# Side-chain replacements in a nanobody against a peptidase A2 domain

The surface this nanobody covers is a patchwork of helices, strands and loops, with nonpolar side chains lying among charged ones. It belongs to the target, a bacterial Peptidase A2 domain-containing protein. All structures and binding effects here are computed, and none is measured.

Target sequence: MSHRFDLQERLIIVPVRLFGPAGDTIVRFALDTGASRTLVNTEVMVLLGYDLAMASDRIEVTTGSGIEFCVRLPVECLESVGRALERFPVLCHTLPPSAQIDGLLGLDFFRGCYLGIDLRNGEITVTP

Starting binder: EVQLVESGGGLVQAGGSLRLSCVASGIDLEDSLTAWYRQPPGNERDWVATIKGSRSVYADSVKGRFTVSRDNAKNTLYLQMNSLEPEDTATYYCWDYKADIWGQGTLVTVSS

Predicted starting complex, target first:
């Protein structure tokens, strides 16, 4: 199946539907083949009802400004580009406001799929 | 060293108000995701409210009664609690996502 994206955007932006204890929402993710893990903005996770302080799985990450913690937790469901994954692990991270995205859709989401990106026509093809 | 210190707790009658403070040192709250939690006697810690930037999110049980805010000049997080009920009796904690650190807590007791 093919999914269109806006060629005027500087990133490949796709809609992502995220599910949590407090409901679901549709947000903007950048499709990022340079990212090994899918990342969701912390504010979105809180809005969906995830309890970040009580999450048991934390990863230390080293940045230019020092050591930071990053919560990893499975979302109830993540849907995008015709694909739905249940109990899918995501990293919770603060994103810069200038990015104007709510997350990164990484290679982990596409594992085992053919992923075609047509930059001429603004189309994404995902085949299991 | 990163520290969070809560204050402002005490005994209040039902229907009353309190303002809690959380003073941070070692981190800048302006760019941080921070939250208030509470632990009722004999119970688990429950989420109350979260703030980042100009956005605030509240638990259903406190919406319309509690307001979280931040004073960047004082590096202080506030929780304004109005229309207090006995069920609001708890030790209130602030928490910072980036440092994964808790304050010591401040006790709020609401009597009828």
């Amino acid at each position: 199946m093919s999914h269109r994206f806006d060629l005027q955007e500087r990133l490949i932006i796709v809609p992502v539907r995220l599910f949590g204890p407090a409901g679901d929402t549709i947000v903007r993710f950048a499709l990022d083949t340079g990212a090994s893990r899918t990342l969701v903005n912390t504010e979105v996770m809180v809005l969906l009802g995830y309890d970040l302080a009580m999450a048991s799985d934390r990863i230390e990450v080293t940045t230019g400004s020092g050591i930071e913690f990053c919560v990893r937790l499975p979302v109830e469901c993540l849907e995008s580009v015709g694909r739905a994954l249940e109990r899918f692990p995501v990293l919770c991270h603060t994103l810069p406001p200038s990015a104007q995205i709510d997350g990164l859709l990484g290679l982990d989401f596409f594992r085992g799929c053919y992923l075609g990106i047509d930059l001429r026509n603004g189309e994404i093809t995902v085949t299991p | 060293e990163v520290q969070l210190v809560e204050s402002g707790g005490g005994l209040v009658q039902a229907g009353g108000s309190l303002r809690l403070s959380c003073v941070a040192s070692g981190i800048d709250l302006e760019d941080s995701l921070t939250a208030w939690y509470r632990q009722p006697p004999g119970n688990e810690r429950d989420w109350v409210a979260t703030i980042k930037g100009s956005r605030s999110v509240y638990a259903d049980s406190v919406k319309g009664r509690f307001t979280v805010s931040r004073d960047n000049a004082k590096n202080t997080l506030y929780l304004q609690m109005n229309s207090l009920e006995p069920e609001d009796t708890a030790t209130y904690y602030c928490w910072d996502y980036k440092a994964d650190i808790w304050g010591q807590g401040t006790l709020v007791t609401v009597s009828s």

Numbering runs sequentially along each chain, without an antibody scheme. Every replacement is in the binder. Each round is compared with the parent sequence, the best design so far, which carries forward unless a new parent is named.

## Round 1: R to K at position 55, K to Q at position 98

Binder R55, in CDR2, grazes target E43 and L47. Binder K98, in CDR3, rests against target E68 and forms a backbone-to-backbone hydrogen bond with F69. Which is predicted to bind more strongly, variant or parent?

Result: Neither; they look equivalent. K55 has no stable contact, and Q98 only brushes target E68, F69 and T94. The lost contacts seem to matter little here.

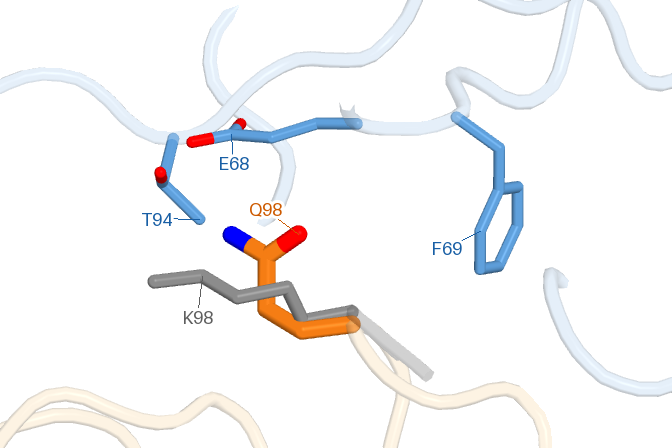
K to Q at position 98 near target E68, F69 and T94, with the old side chain gray, the new one orange and the target blue. These views use one predicted model apiece and draw its polar contacts as dashes; the text goes by what most predictions agree on, which may be fewer bonds.

## Round 2: K to A at position 52

Binder K52, in CDR2, lies against target E43 and T94. Does alanine reduce predicted binding?

Result: No, it increases it, and the variant becomes the parent sequence. A52 still touches E43, and binder R55 now meets target L47. Removing a long side chain may let the loop settle more comfortably.

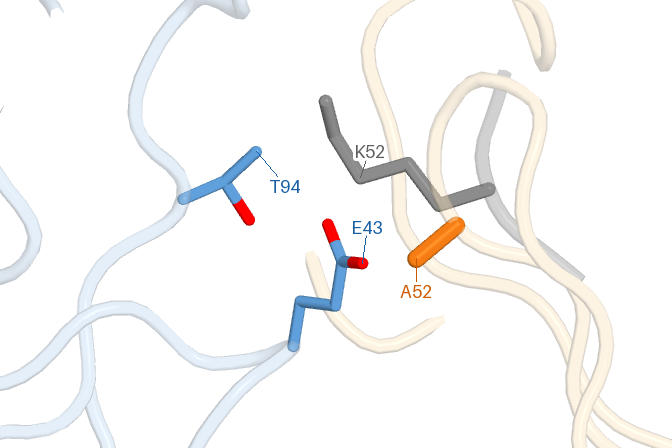
K to A at position 52, with target E43 and T94.

## Round 3: R to K at position 55

Binder R55 now contacts target L47 and forms a salt bridge with E43. How does lysine alone alter modelled recognition?

Result: Recognition is essentially unchanged. K55 holds no lasting contact, so the bridge appears dispensable, perhaps because water competes for these charges.

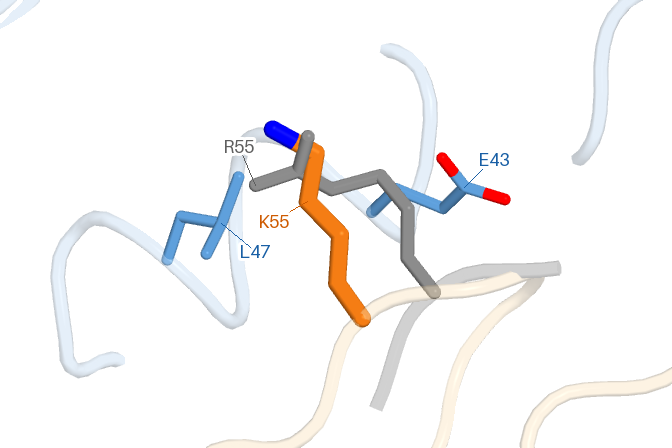
R to K at position 55, with target E43 and L47.

## Round 4: Y to P at position 97

Binder Y97, in CDR3, nestles against target T42, L52, V71 and C92, hydrogen bonding to the backbone of the last two. Is predicted binding gained or reduced with proline?

Result: Greatly reduced. P97 merely skims target F69. Binder Y37 gains a hydrogen bond to target A53's backbone, while binder R45 loses target M54. Proline lacks tyrosine's reach and hydroxyl, and probably leaves this site unfilled.

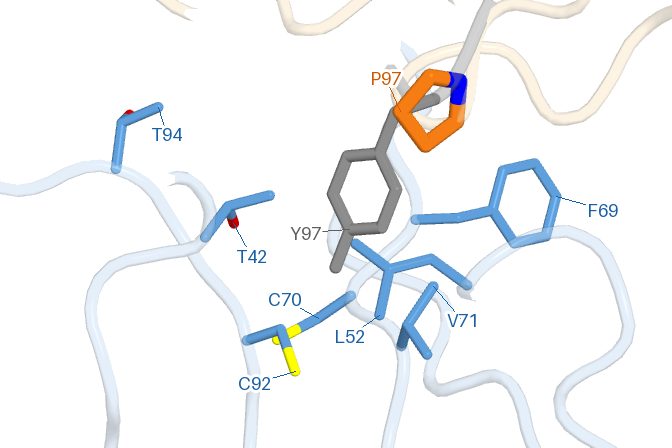
Y to P at position 97, with target T42, L52, F69, V71 and C92.

## Round 5: K to I at position 98

In this parent, binder K98 has no persistent target contact. Which should bind more strongly in the model, isoleucine or lysine?

Result: The parent, with lysine. I98 also lacks stable contacts, although binder G53's backbone gains a hydrogen bond to target E43. The contacts do not explain the loss.

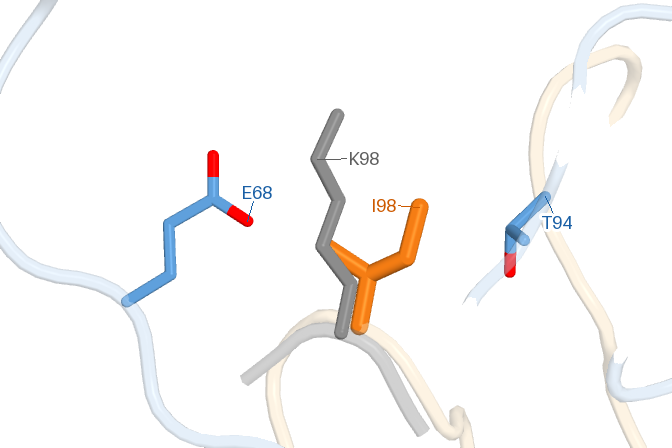
K to I at position 98, with target E68 and T94.

## Round 6: L to F at position 33

Binder L33, in CDR1, sits against target T42. Does phenylalanine reduce predicted binding?

Result: Yes, it does. F33 reaches target T42, V46, L52 and T94, and binder W47 gains target V46. However, binder T50 loses V46 and binder Y97 loses its packing against target C92. The ring probably crowds its neighbours.

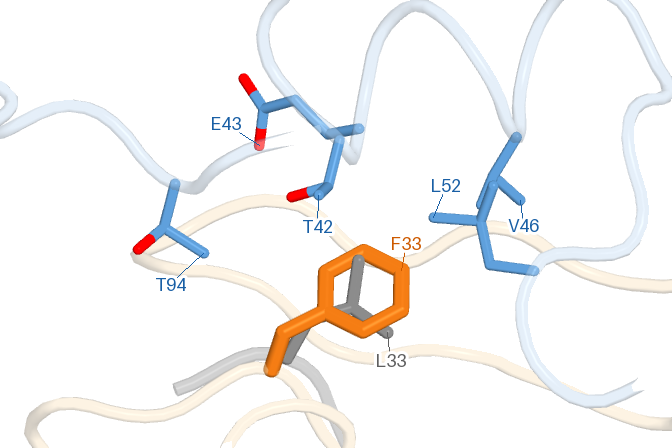
L to F at position 33, with target T42, V46, L52 and T94.

## Round 7: Y to F at position 97, D to V at position 100

Binder Y97 hydrogen bonds to the backbone of target V71 and C92, while binder D100, also in CDR3, forms a salt bridge with target R58. How does the pair of replacements alter modelled recognition?

Result: Recognition worsens sharply, and no reliable bound arrangement emerges. Both the hydroxyl and the charge are gone, so neither loss can be singled out.

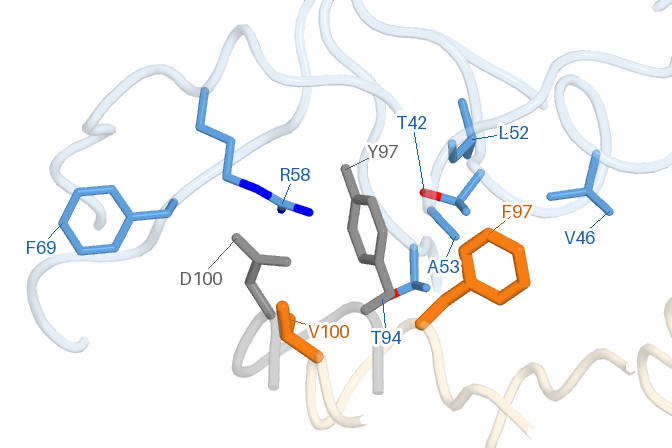
Y to F at position 97 and D to V at position 100, with target T42, L52, R58 and F69.

## Round 8: L to I at position 33, Y to R at position 97

Binder L33 and Y97 both touch target T42, and Y97 also meets L52, V71 and C92. Is predicted binding gained or reduced?

Result: Greatly reduced, and the binder cannot be placed with confidence. Arginine may suit this largely nonpolar site poorly, but isoleucine's different branching could also contribute.

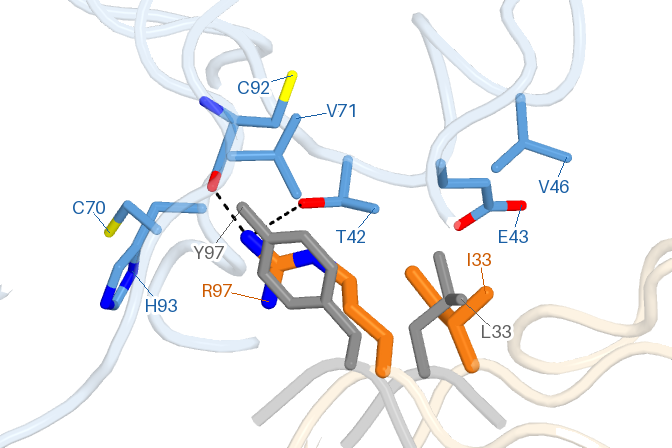
L to I at position 33 and Y to R at position 97, with target T42, V71 and C92.

## Round 9: D to E at position 100

Binder D100 pairs its charge with target R58. Which is expected to bind more strongly, the longer glutamate or the parent's aspartate?

Result: The parent. E100 keeps the packing and the salt bridge, so the contacts offer no explanation. The extra flexibility may carry a cost.

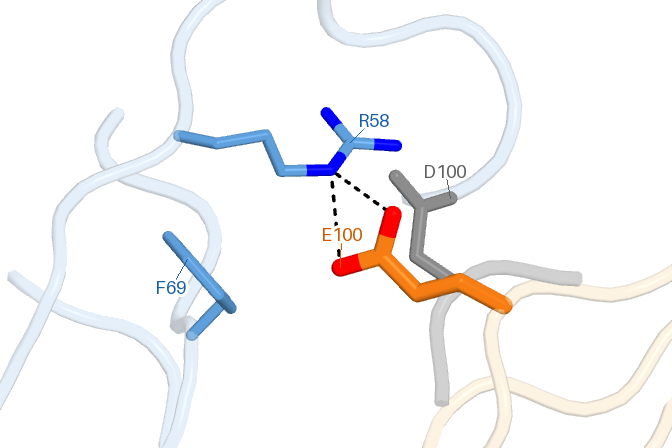
D to E at position 100, with target R58 and F69.

## Round 10: K to M at position 98

Binder K98 has no firm target partner in the parent. Does methionine, similar in length but uncharged, reduce predicted binding?

Result: Yes, by a large margin. M98 only grazes target T94, which cannot explain the drop. Since isoleucine also loses while glutamine is tolerated in round 1, this position may prefer polarity.

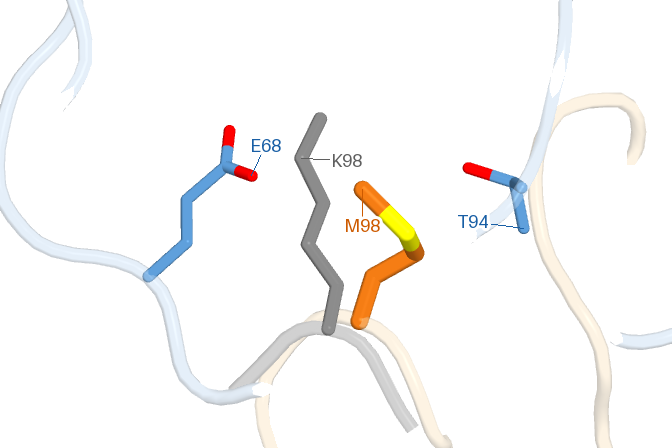
K to M at position 98, with target E68 and T94.

## Round 11: A to H at position 52

Binder A52 touches target E43. How does histidine alter modelled recognition?

Result: Recognition worsens, even though H52 hydrogen bonds to E43 and also contacts target T94. Both lysine and histidine reach T94 and both trail alanine, suggesting that space is limited.

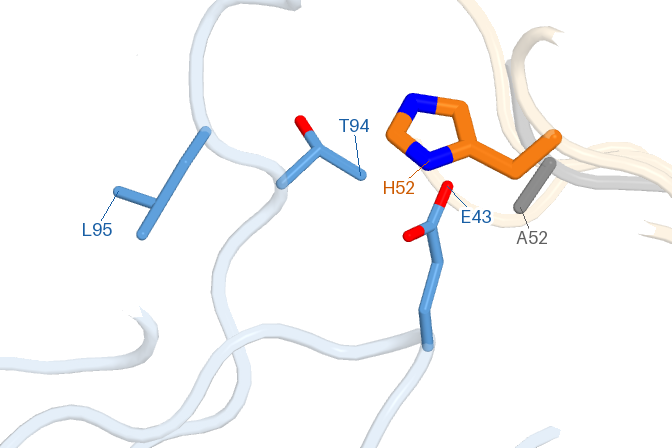
A to H at position 52, with target E43, T94 and L95.

## Round 12: A to D at position 52, K to Y at position 98

Binder A52 lies beside target E43, and binder K98 has no regular contact. Is predicted binding gained or reduced?

Result: Greatly reduced, with no dependable model of the complex. Aspartate might repel E43, and tyrosine might fit poorly at 98, but their effects cannot be separated.

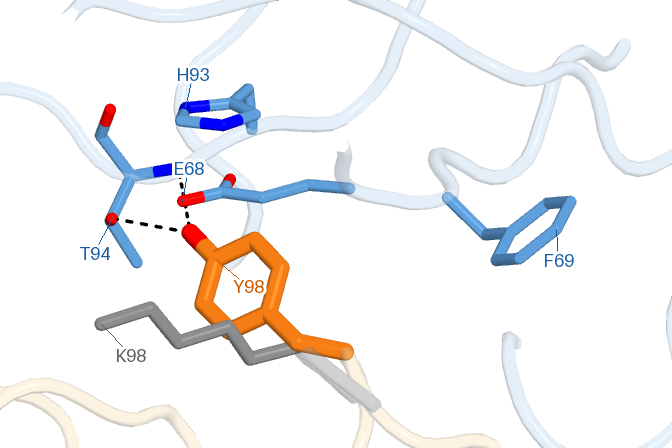
A to D at position 52 is paired with the replacement drawn here, K to Y at position 98, near target E68, F69, H93 and T94.

## Round 13: W to L at position 95

Binder W95, at the base of CDR3, covers target L52 and A53. Which is predicted to bind more strongly, variant or parent?

Result: The parent, by far. The leucine variant has no trustworthy bound position. Nonpolar character alone seems insufficient without tryptophan's broad ring.

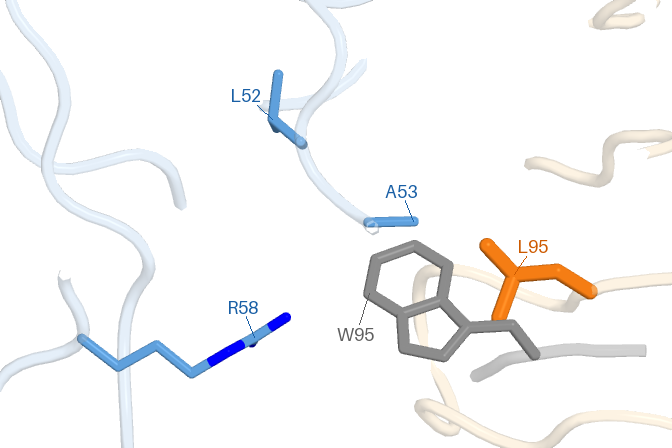
W to L at position 95, with target L52, A53 and R58.

## Round 14: G to N at position 53

Binder G53, in CDR2, makes no consistent target contact. Does asparagine reduce predicted binding?

Result: No, it increases it greatly, giving a new parent sequence. N53 rests against target P97 and hydrogen bonds through its backbone to target E43. Binder S54 adds backbone and side-chain hydrogen bonds to E43, while binder R55 leaves target L47. Replacing flexible glycine may steady the loop around the glutamate.

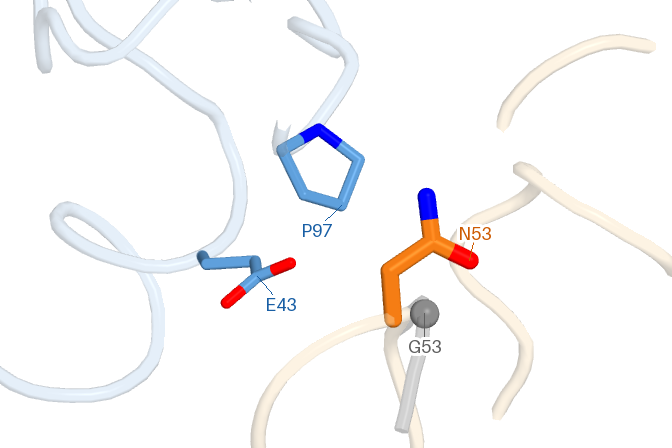
G to N at position 53, with target E43 and P97.

## Round 15: D to N at position 28

Binder D28, in CDR1, has no sustained contact with the target. How does removing its charge alter modelled recognition?

Result: Recognition is about the same. N28 likewise stays clear of the target, which probably explains the tolerance.

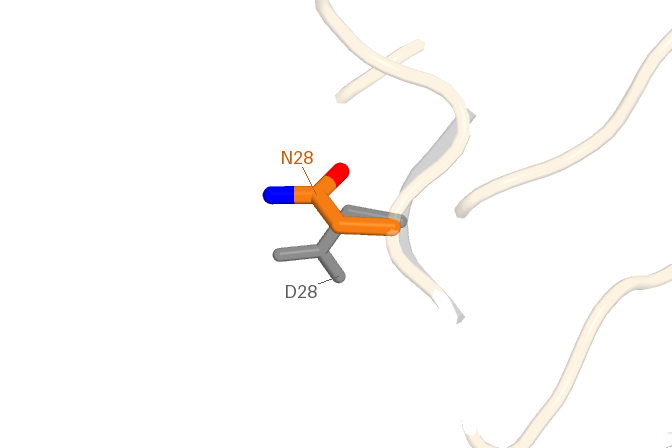
D to N at position 28, with no target residue close enough to draw.

## Round 16: A to K at position 99, D to N at position 100

In CDR3, binder A99 has no stable contact, and binder D100 forms its salt bridge with target R58. Is predicted binding gained or reduced?

Result: Gained, and both replacements enter the parent sequence. K99 lies along target E68 and hydrogen bonds to the backbone of S65 and I67. N100 gives up the bridge but contacts target R58 and F69. Binder K98 recovers its E68 contact and backbone bond with F69. Together, the replacements seem to fasten CDR3 along this strand, though neither is tested alone.

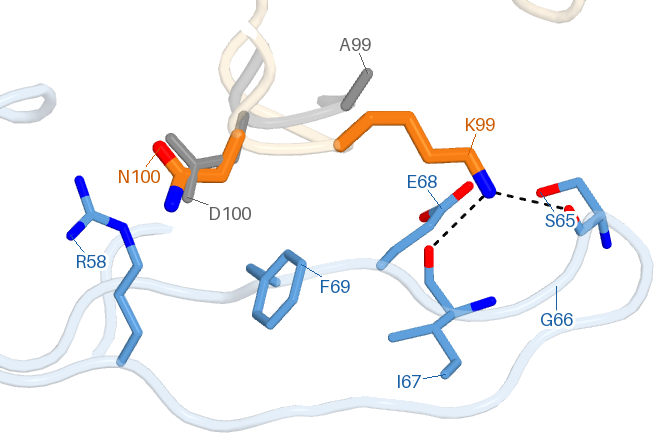
A to K at position 99 and D to N at position 100, with target R58, S65, I67, E68 and F69.

## Round 17: N to E at position 100

Binder N100 leans on target R58 and F69. Which is expected to bind more strongly, glutamate or asparagine?

Result: The parent, with asparagine. E100 keeps both contacts and adds a salt bridge to R58, yet loses. As in round 9, a shorter side chain may simply fit better.

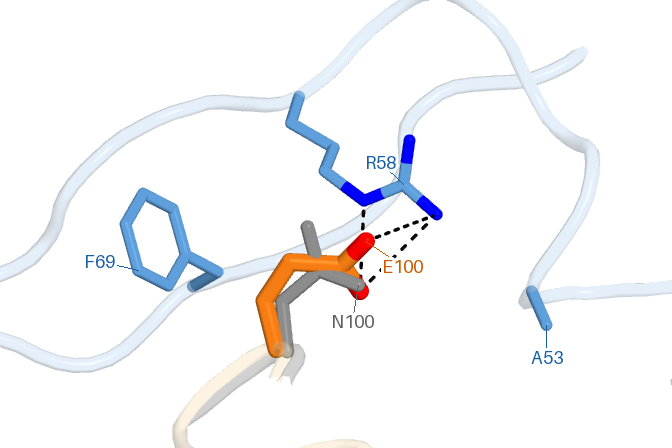
N to E at position 100, with target A53, R58 and F69.

## Round 18: N to G at position 53

Binder N53 touches target P97, and its backbone hydrogen bonds to target E43. Does restoring glycine reduce predicted binding?

Result: Yes, it does. G53 only brushes E43, and binder S54 and R55 lose their hydrogen bonds and salt bridge to it. This supports the idea that asparagine organises the loop.

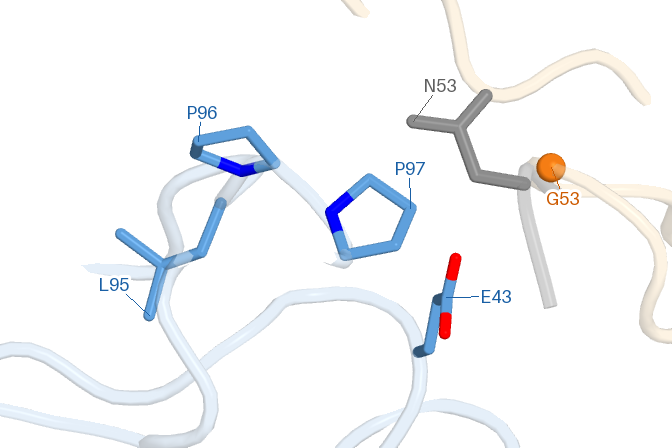
N to G at position 53, with target E43, L95, P96 and P97.

## Round 19: L to T at position 33

Binder L33 makes its usual contact with target T42. How does the smaller, polar threonine alter modelled recognition?

Result: Recognition worsens greatly. T33 hydrogen bonds to target T42 and T94, and binder N53 to target L95's backbone, but the backbones of binder N53 and S54 release target E43. The new bonds may come at the price of shifting CDR2.

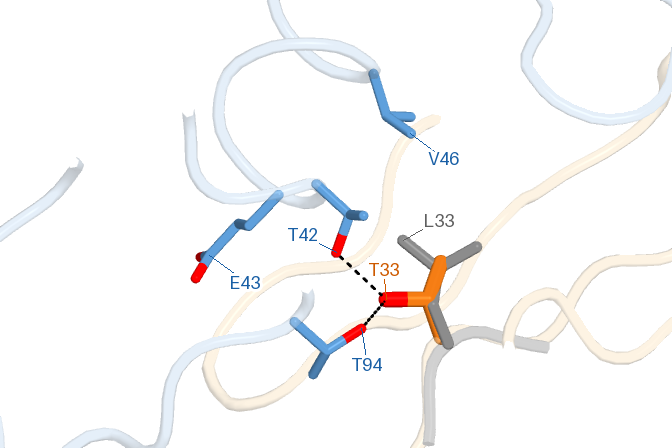
L to T at position 33, with target T42, E43, V46 and T94.

## The overall best design

The variant from round 16 is predicted to bind far better than the starting binder, with a confidently modelled interface. It carries K to A at position 52, G to N at position 53, A to K at position 99 and D to N at position 100.

Final binder: EVQLVESGGGLVQAGGSLRLSCVASGIDLEDSLTAWYRQPPGNERDWVATIANSRSVYADSVKGRFTVSRDNAKNTLYLQMNSLEPEDTATYYCWDYKKNIWGQGTLVTVSS

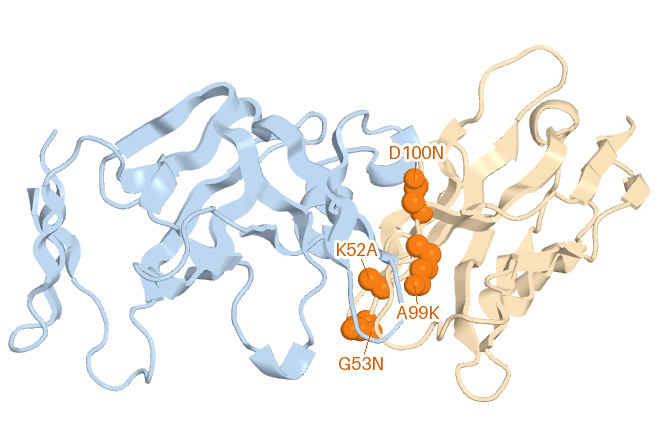
The final complex, with the target pale blue, the binder pale orange and the side chains that differ from the start as orange spheres.

## What this target wants from a binder

The predictions favor two aromatic anchors: binder W95 over target L52 and A53, and binder Y97 reaching the backbone of target V71 and C92. Binder L33 suits target T42 better than a larger ring or a small polar residue. Binder framework residues Y37, R45 and W102 cover target D51, A53 and M54 between them, but are never varied.

Around target E43, the predictions favor a small residue at binder position 52 and asparagine at 53, with S54 supplying hydrogen bonds. Along target S65 to F69, they favor a polar residue at binder position 98, with lysine at 99 and asparagine at 100 as a pair. Binder positions 28 and 55 tolerate the conservative replacements tried.

They disfavor shrinking either anchor, bulk at 52, glycine at 53, nonpolar residues at 98 and glutamate at 100. An added hydrogen bond or salt bridge does not by itself improve predicted binding, so check what each replacement does to its neighbours.